# Designing a minibinder against NirD

The target is the nitrite reductase small subunit, NirD: MTVARVGDVAPGTGKAVVVGDREIALFNVDGTFYALDNTCPHQGGPLAEGWIEGTQVTCPWHAWTFKLTDGKMTLGDYASVEPFDVRVEDDQVQVSRNPRPA

The starting binder: GYTYKIKVQATDKGKVFRKTVYLKDISSVKDIDYSDITVTVDGVTYKLSKENQVNLPEEPISEYGPGIAIAIFRIKDKNGNEIKVKLKIERLPQ

The two are predicted to dock like this:
């Protein structure tokens, strides 16, 4: 499902988009796109608004940090965030409707 | 007080600007005077202020890891476009 054009998400930034009935955080890291469920599993913070560093995002509410590649926490293993496959085709950012299996 | 290392990222009209600031002798994250932090976007310098703050960062605790908090500001540039500013606030050990 096309959710954005490449230029809609500046490198180093994130954007919340809707895929079906899900809110997805879309991240652009140096031209590579990653997608996670937007809802931080801690208390619901918006991951798209988080701090991106390398291939990691830190939730703005309580600073839980997740890997963009697989949604797993960088410190501890208390929770994870569902990752989604992302494809770029003809300047269109396309996100799968279903999460990638763990 | 503590020294806070603050990484700043400002986004305006798809352009991203970054810098790092150190604030010294601060008692807690809530005592940070954000007007001491500026962002420069296309040659124009803007000060942060509490009026533009989206969230209130809490003092670092075990849930945050070792002294990390995030603050977010939304300010208008000279043309009325939104500048989104994110801060990664790290409390440095003594």
């Amino acid at each position: 499902m096309t959710v954005a054009r490449v230029g809609d998400v500046a490198p180093g930034t994130g954007k919340a988009v809707v895929v079906g009935d899900r809110e997805i955080a879309l991240f652009n890291v140096d031209g590579t796109f990653y997608a996670l469920d937007n809802t931080c599993p801690h208390q619901g913070g918006p991951l798209a608004e988080g701090w991106i560093e390398g291939t990691q995002v830190t939730c703005p509410w309580h600073a839980w940090t997740f890997k963009l590649t697989d949604g797993k926490m960088t410190l501890g293993d208390y929770a994870s965030v569902e990752p989604f496959d992302v494809r770029v085709e003809d300047d269109q950012v396309q996100v799968s409707r279903n999460p990638r299996p763990a | 007080g503590y020294t806070y290392k603050i990484k700043v990222q400002a986004t305006d009209k798809g352009k991203v600007f970054r810098k790092t600031v150190y604030l010294k002798d601060i008692s807690s994250v809530k005592d940070i005077d954000y007007s001491d932090i500026t962002v420069t976007v296309d040659g124009v310098t803007y000060k942060l202020s509490k009026e533009n703050q989206v969230n209130l960062p809490e003092e670092p605790i075990s849930e945050y890891g070792p002294g990390i908090a995030i603050a977010i500001f939304r300010i208008k540039d000279k043309n009325g476009n939104e500048i989104k500013v994110k801060l990664k606030i790290e409390r440095l050990p003594q």

All structures and outcomes here were computed, and none reflects a measured affinity.

## 1. V16L, Y64D, I68M and L87V

In the starting binder, V16 grazed target A10, P11 and T13, I68 grazed A63, and L87 grazed W51. Y64 had no lasting contact. The variant ranked far lower. M68 rested against target T58, but binder Q9 lost its hydrogen bond to the target's G12 backbone, suggesting an indirect disturbance.

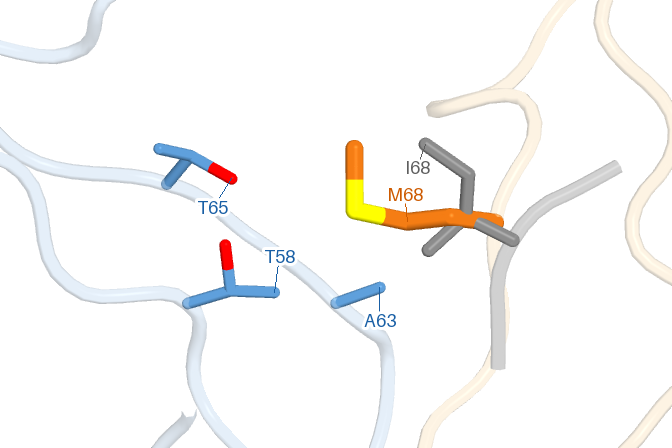
I68M beside target T58, A63 and T65, with the old side chain gray, the new one orange and target residues blue. Each close-up shows one of several predicted models, with close polar atoms joined by dashes; the text follows the consensus of the predictions, so the two can differ.

## 2. K88L and E90K

Binder K88 lay against target W51 and formed a salt bridge with E53, while E90 made no regular contact. The model judged this variant much less likely to bind and could not place it reliably. Lysine offers both a carbon chain for an aromatic ring and a positive tip for an acid. Leucine lacks that tip, a plausible cost, though E90K may also have mattered.

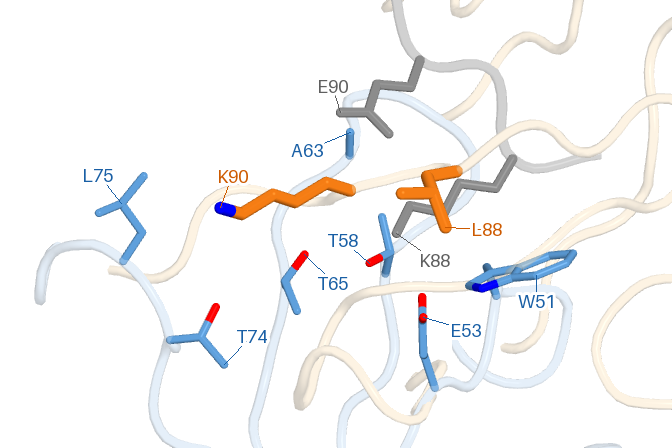
K88L and E90K laid onto the earlier pose, with target W51 and E53.

## 3. Q9K, Y64G and K86Q

Binder Q9 hydrogen-bonded to the backbone of target G12, and K86 to that of E49 and G50. Both leaned on W51, K86 also met E49, and Y64 was unengaged. The ranking hardly moved, so the starting design remained the running best. Both replacements kept those bonds and the W51 contact, and K9 added a bond to target I52's backbone. Lysine and glutamine can each donate hydrogen bonds, which may explain the tolerance.

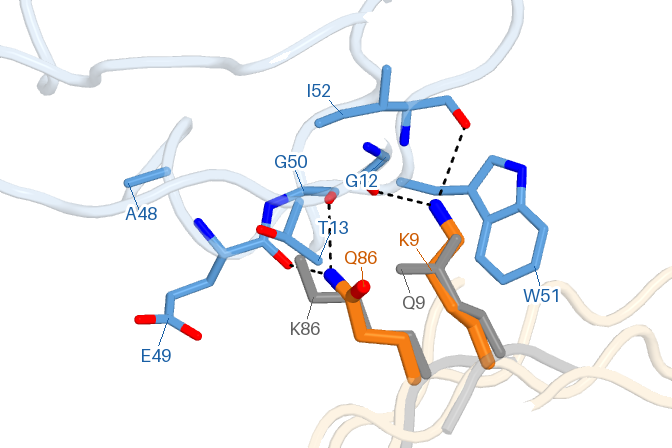
K86Q and Q9K near target G12, E49, G50, W51 and I52.

## 4. V8I, R74H and K88E

Binder V8 brushed target W51, R74 brushed E49, and K88 engaged W51 and E53. Predicted binding was far worse, with no trustworthy complex. Glutamate at 88 would put a negative charge next to target E53, a likely source of repulsion, although the substitutions were not tested separately.

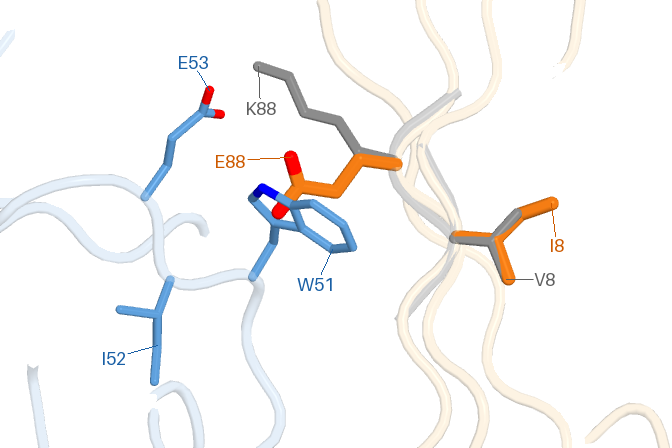
K88E and V8I laid onto the earlier pose, near target W51, I52 and E53.

## 5. Q9H, R18N and I72F

Binder Q9 contacted target G12 and W51, R18 skimmed P11 and G12, and I72 sat against P60. These substitutions were computed to be strongly unfavorable, and the binder's placement became uncertain. Histidine may have missed the backbone bond that glutamine and lysine made, or phenylalanine may have crowded the target's proline.

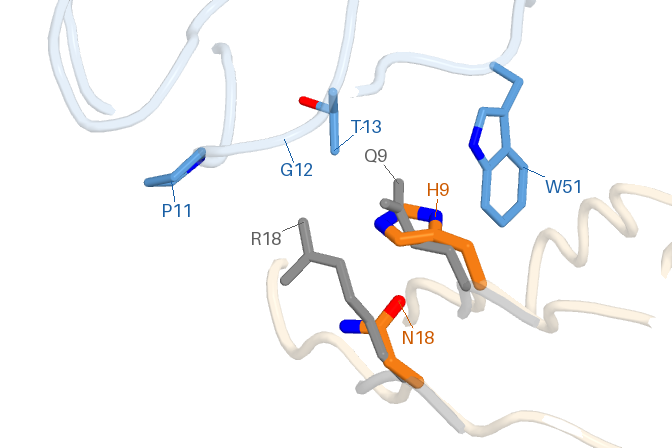
Q9H and R18N near target P11, G12, T13 and W51.

## 6. R18I, E63I and K84R

Binder R18 lightly touched target P11 and G12, E63 had no regular partner, and K84 formed a salt bridge with E49. The variant was predicted to bind more weakly. None of the new residues held a contact. The lost salt bridge may have contributed: preserving the charge did not preserve the pairing here.

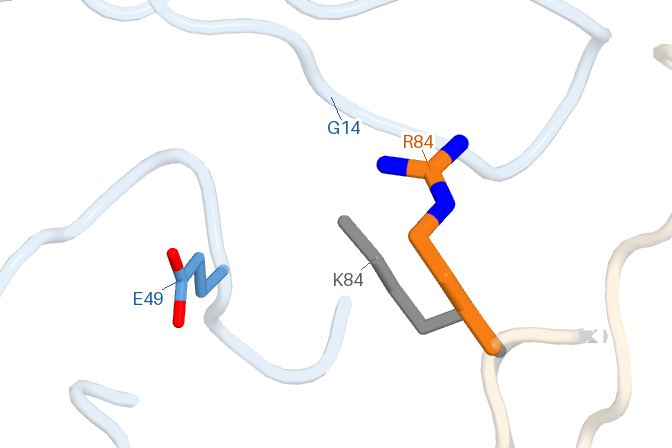
K84R near target G14 and E49.

## 7. E58K, P60S and S62L

In this binder loop, E58 grazed target H62, while P60 and S62 made no lasting contact. The variant ranked higher and became the running best. K58 brushed target W61 and H62, and the unchanged binder I61 now nestled against H62. S60 and L62 stayed unengaged, so the benefit may have come from reshaping the loop, perhaps by removing a rigid proline.

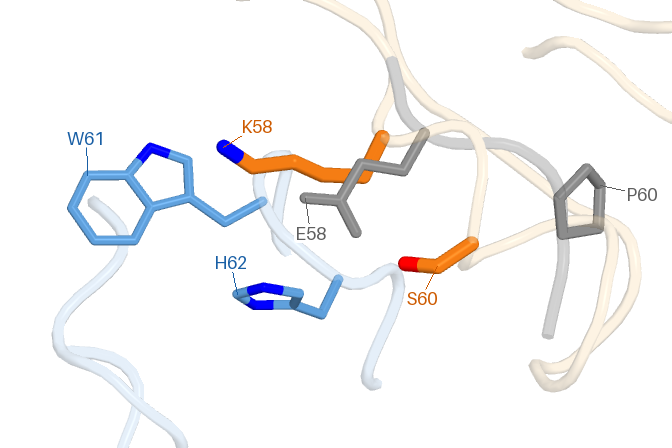
E58K and P60S near target W61 and H62.

## 8. K19Q and E63K

Neither binder K19 nor E63 had a persistent contact with the target. By the model, the variant was much less likely to bind, and no dependable arrangement emerged. The known contacts do not explain this.

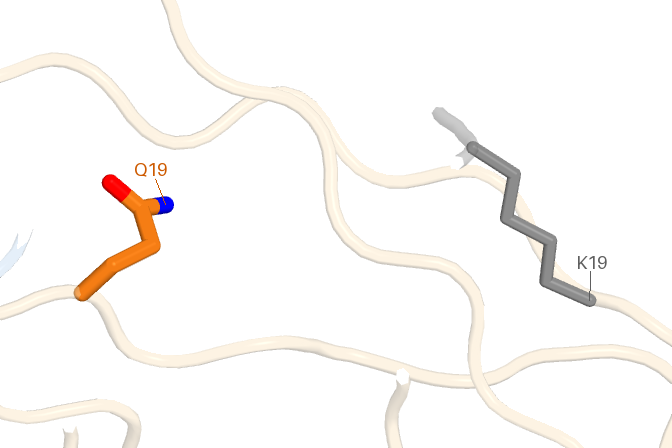
K19Q laid onto the earlier pose, with no target residue close enough to draw.

## 9. K7M, I61N, I70V and K84R

Binder K7 touched target W51 and paired with E53. I61 met H62, I70 covered W51, T58 and P60, and K84 paired with E49. The variant was predicted to bind worse. V70 and R84 retained their partners, but M7 kept only W51 and N61 let go of H62. Losing the E53 salt bridge is one plausible cause.

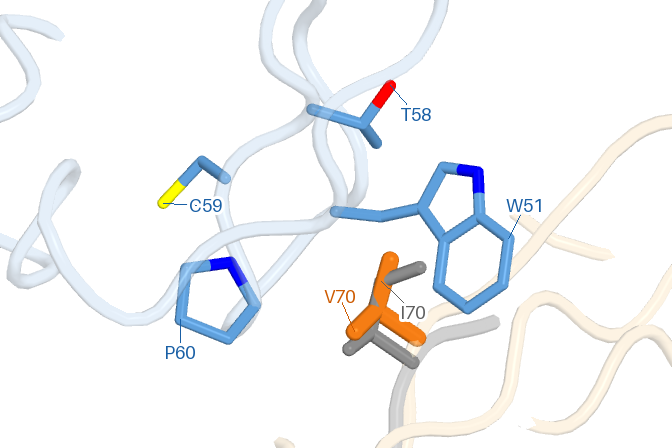
I70V beside target W51, T58, C59 and P60.

## 10. V16Q, P66M, I70R and K84L

Binder V16 skimmed target A10, P11 and T13, and P66 was unengaged. I70 lay on W51, T58 and P60, while K84 formed its salt bridge with E49. The ranking fell sharply, and the model found no convincing complex. Arginine would push a long, charged side chain into a largely nonpolar patch, and leucine cannot pair with E49. Either could have hurt.

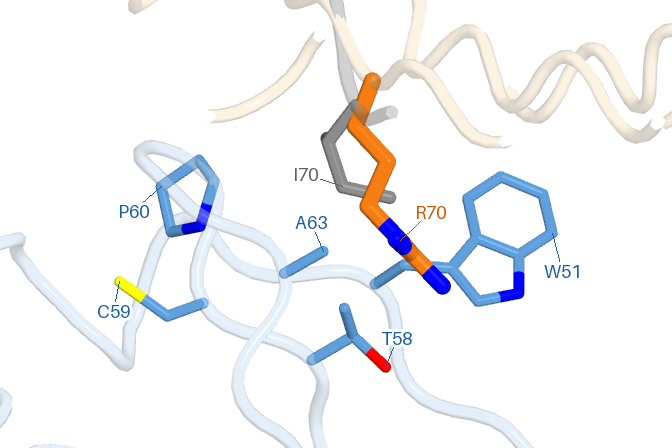
I70R laid onto the earlier pose, near target W51, T58, P60 and A63.

## 11. K19Q, I61P, Y64G and G67P

Of these binder residues, only I61 had a regular partner, target H62. The combination was computed to be favorable and became the running best. P61 grazed target H62 and W64, and G64 grazed L75. Binder S60 now met target A63, while L62 settled against W64 and Y78.

The new prolines and glycine probably altered the loop's shape, bringing existing side chains into use. K19Q's presence here also suggests that E63K was the larger problem in variant 8.

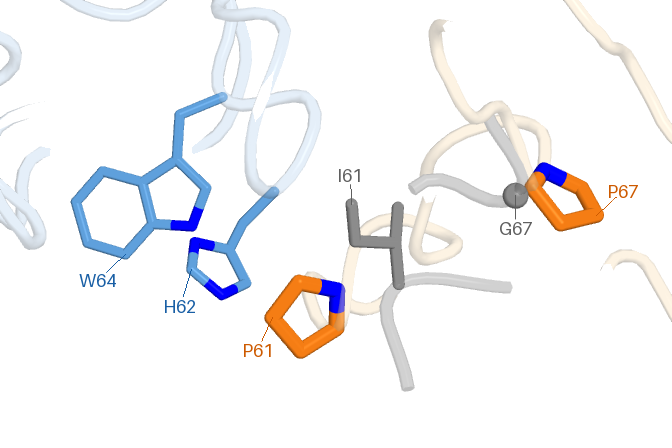
I61P and G67P near target H62 and W64, with the old binder laid onto the new pose.

## 12. L56K, L62W and K88T

Binder L56 brushed target W61, L62 rested on W64 and Y78, and K88 engaged W51 and E53. The variant was predicted to bind far more weakly and could not be positioned with confidence. Tryptophan may have been too bulky for the leucine's site, and threonine could not replace lysine's salt bridge.

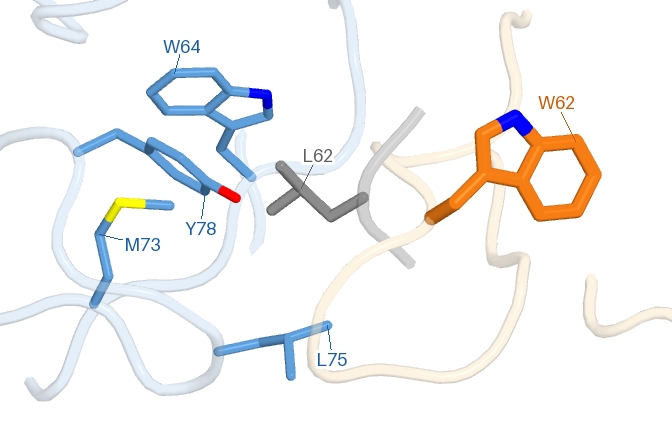
L62W laid onto the earlier pose, among target W64, M73, L75 and Y78.

## 13. P61N, I68V and I70N

Binder P61 lightly touched target H62 and W64, I68 grazed A63, and I70 covered W51, T58 and P60. This variant ranked much lower, with its placement unresolved. Asparagine at 70 would bury a polar amide against a mostly nonpolar surface, though losing the loop's proline could also have contributed.

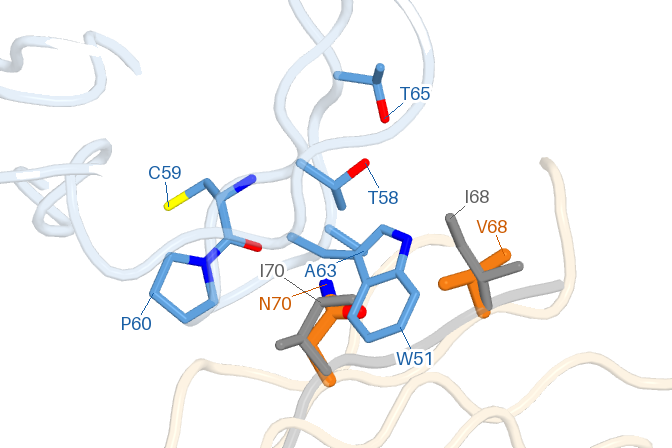
I70N and I68V laid onto the earlier pose, near target W51, T58, P60 and A63.

## 14. I70L and I72V

These neighbors on a binder strand shared target P60, with I70 also contacting W51 and T58, and I72 contacting E49. The pair was computed to be highly unfavorable. L70 kept its partners and added target G50, but the shorter V72 only just reached E49 and P60. Both replacements were hydrophobic, so this surface appears sensitive to size and branching too.

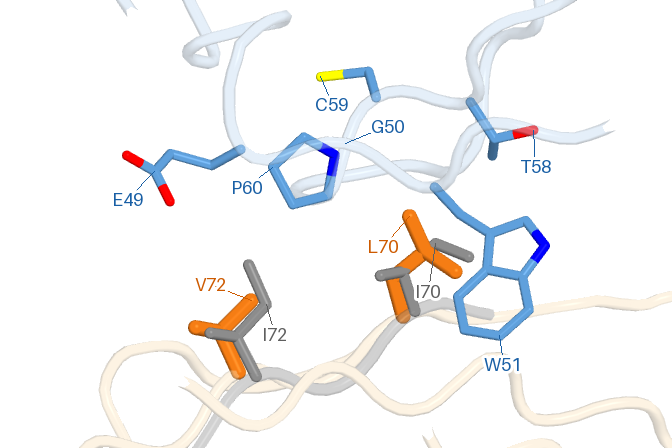
I70L and I72V near target E49, G50, W51, T58 and P60.

## 15. L56I and E63R

Binder L56 skimmed target W61, and E63 now skimmed L75. Predicted binding was essentially unchanged, and the running best stood. I56 lost its faint contact, while R63 still grazed L75. Given this result, positive charge at 63 seems an insufficient explanation for variant 8, although the loop had changed since then.

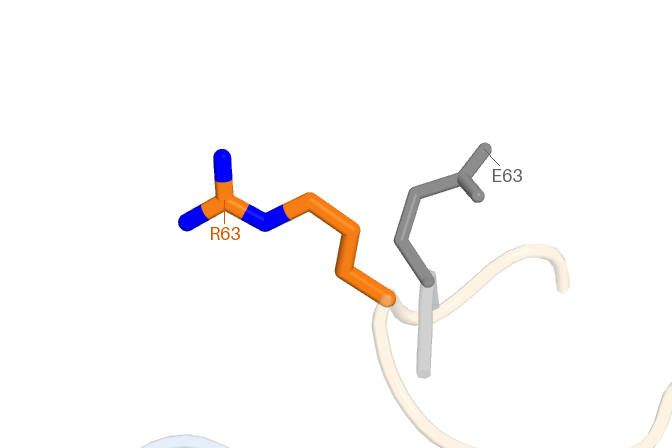
E63R, with no target residue close enough to draw.

## 16. Q53L and K58A

Binder Q53 had no lasting contact, while K58 by now lay against target H62. The variant was predicted to bind better and became the running best. L53 stayed unengaged, and A58 lightly touched target W61, H62 and A63. A small side chain may have let the loop sit more comfortably, but the contacts give no clear explanation.

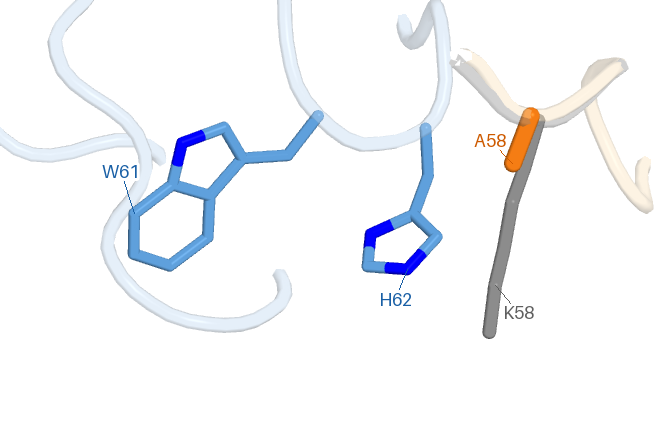
K58A near target W61 and H62.

## 17. L56F, L62A and K88I

Binder L56 grazed target W61, L62 met W64 and Y78, and K88 engaged W51 and E53. The model rated this variant far less likely to bind and gave no reliable complex. Alanine would give up much of leucine's contact surface. As with the earlier replacements of K88, isoleucine also removed the positive charge facing E53.

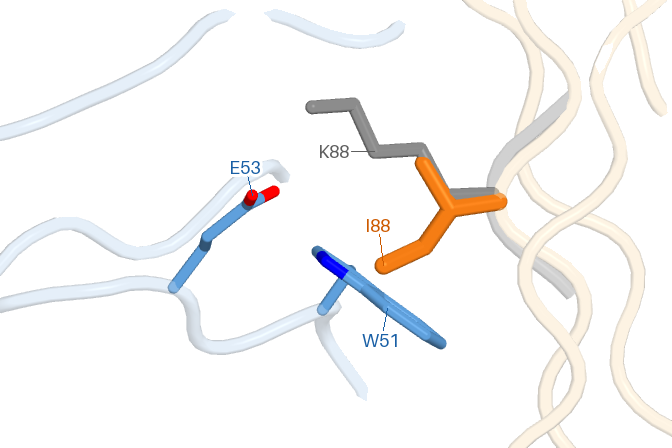
K88I laid onto the earlier pose, beside target W51 and E53.

## 18. S60M and K84R

Binder S60 sat against target A63, and K84 paired with E49. The variant ranked lower. R84 kept the salt bridge, but M60 had no regular partner and binder L62 lost target Y78. Methionine may have displaced the loop. However, all three variants carrying K84R ranked lower, so arginine could share the blame.

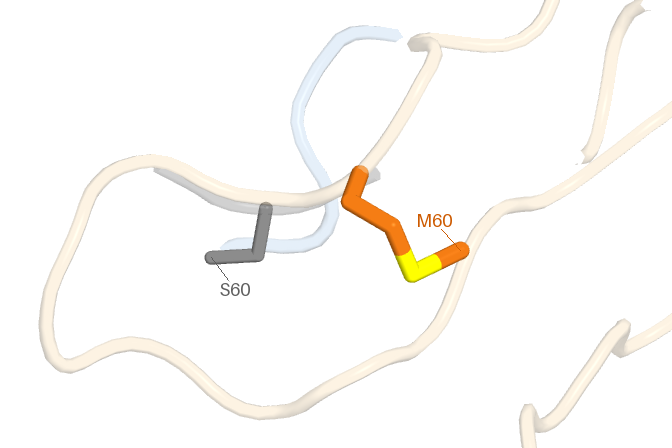
S60M with the old binder laid onto the new pose and no target residue close enough to draw.

## 19. P61L and K86I

Binder P61 brushed target H62 and W64. K86 hydrogen-bonded to the backbone of E49 and G50 and leaned on E49 and W51. Predicted to bind more tightly, this variant became the running best. I86 kept only W51 and L61 held no contact, but binder L62 gained target M73 and L75. Nonpolar contact with W51 and a better-seated L62 may have outweighed the lost hydrogen bonds.

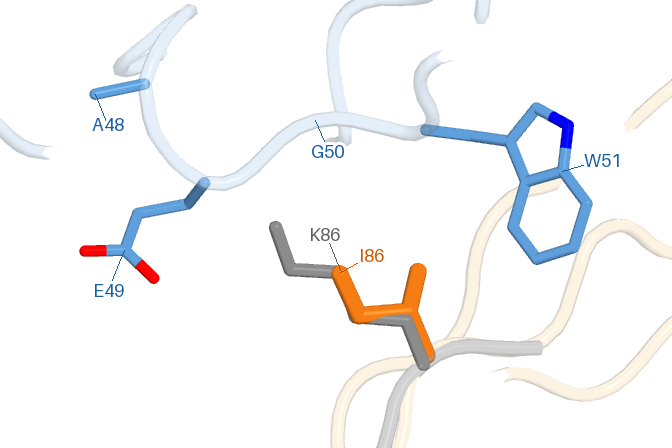
K86I near target A48, E49, G50 and W51.

## What this target wants from a binder

Variant 19 was the overall best, ranking far above the start with a confidently predicted interface. It carried K19Q, Q53L, E58A, P60S, I61L, S62L, Y64G, G67P and K86I.

Its sequence: GYTYKIKVQATDKGKVFRQTVYLKDISSVKDIDYSDITVTVDGVTYKLSKENLVNLPAESLLEGGPPIAIAIFRIKDKNGNEIKVILKIERLPQ

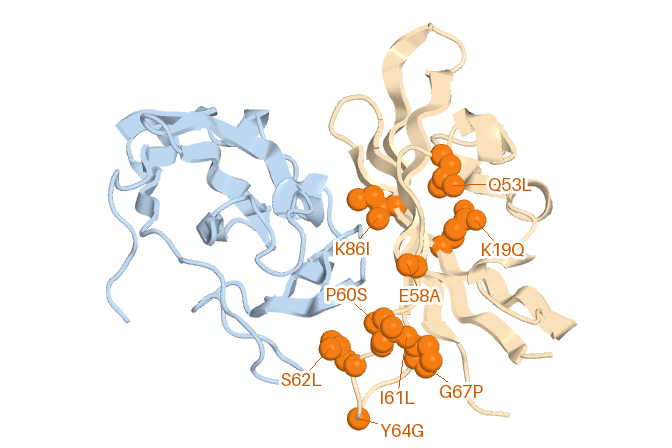
The final complex, with the target pale blue, the binder pale orange and side chains that differ from the start as orange spheres.

The predictions favor surrounding target W51 with binder K7, Q9, I70, I86 and K88. Lysines at 7 and 88 suit the site by lying against that ring while pairing with target E53. Position 9 appears to need a flexible hydrogen-bond donor, glutamine or lysine, for the target's G12 backbone. Binder K84 and R74 supply positive partners for target E49, whereas the hydrogen bonds from position 86 seem dispensable.

Around target P60, the model favors isoleucines at binder positions 70 and 72. It also favors a binder loop with small residues at 58 and 60, and a leucine at 62 among target W64, M73, L75 and Y78. Smaller supporting contacts join binder T11 to target T13, N55 to the P60 backbone, and S60 and I68 to A63.

The predictions argue against removing the charges facing target E53, swapping binder K84 for arginine, putting polar residues at 70, altering the isoleucine pair, or making residue 62 much larger or smaller. Every variant changed several residues at once, so these preferences remain inferences.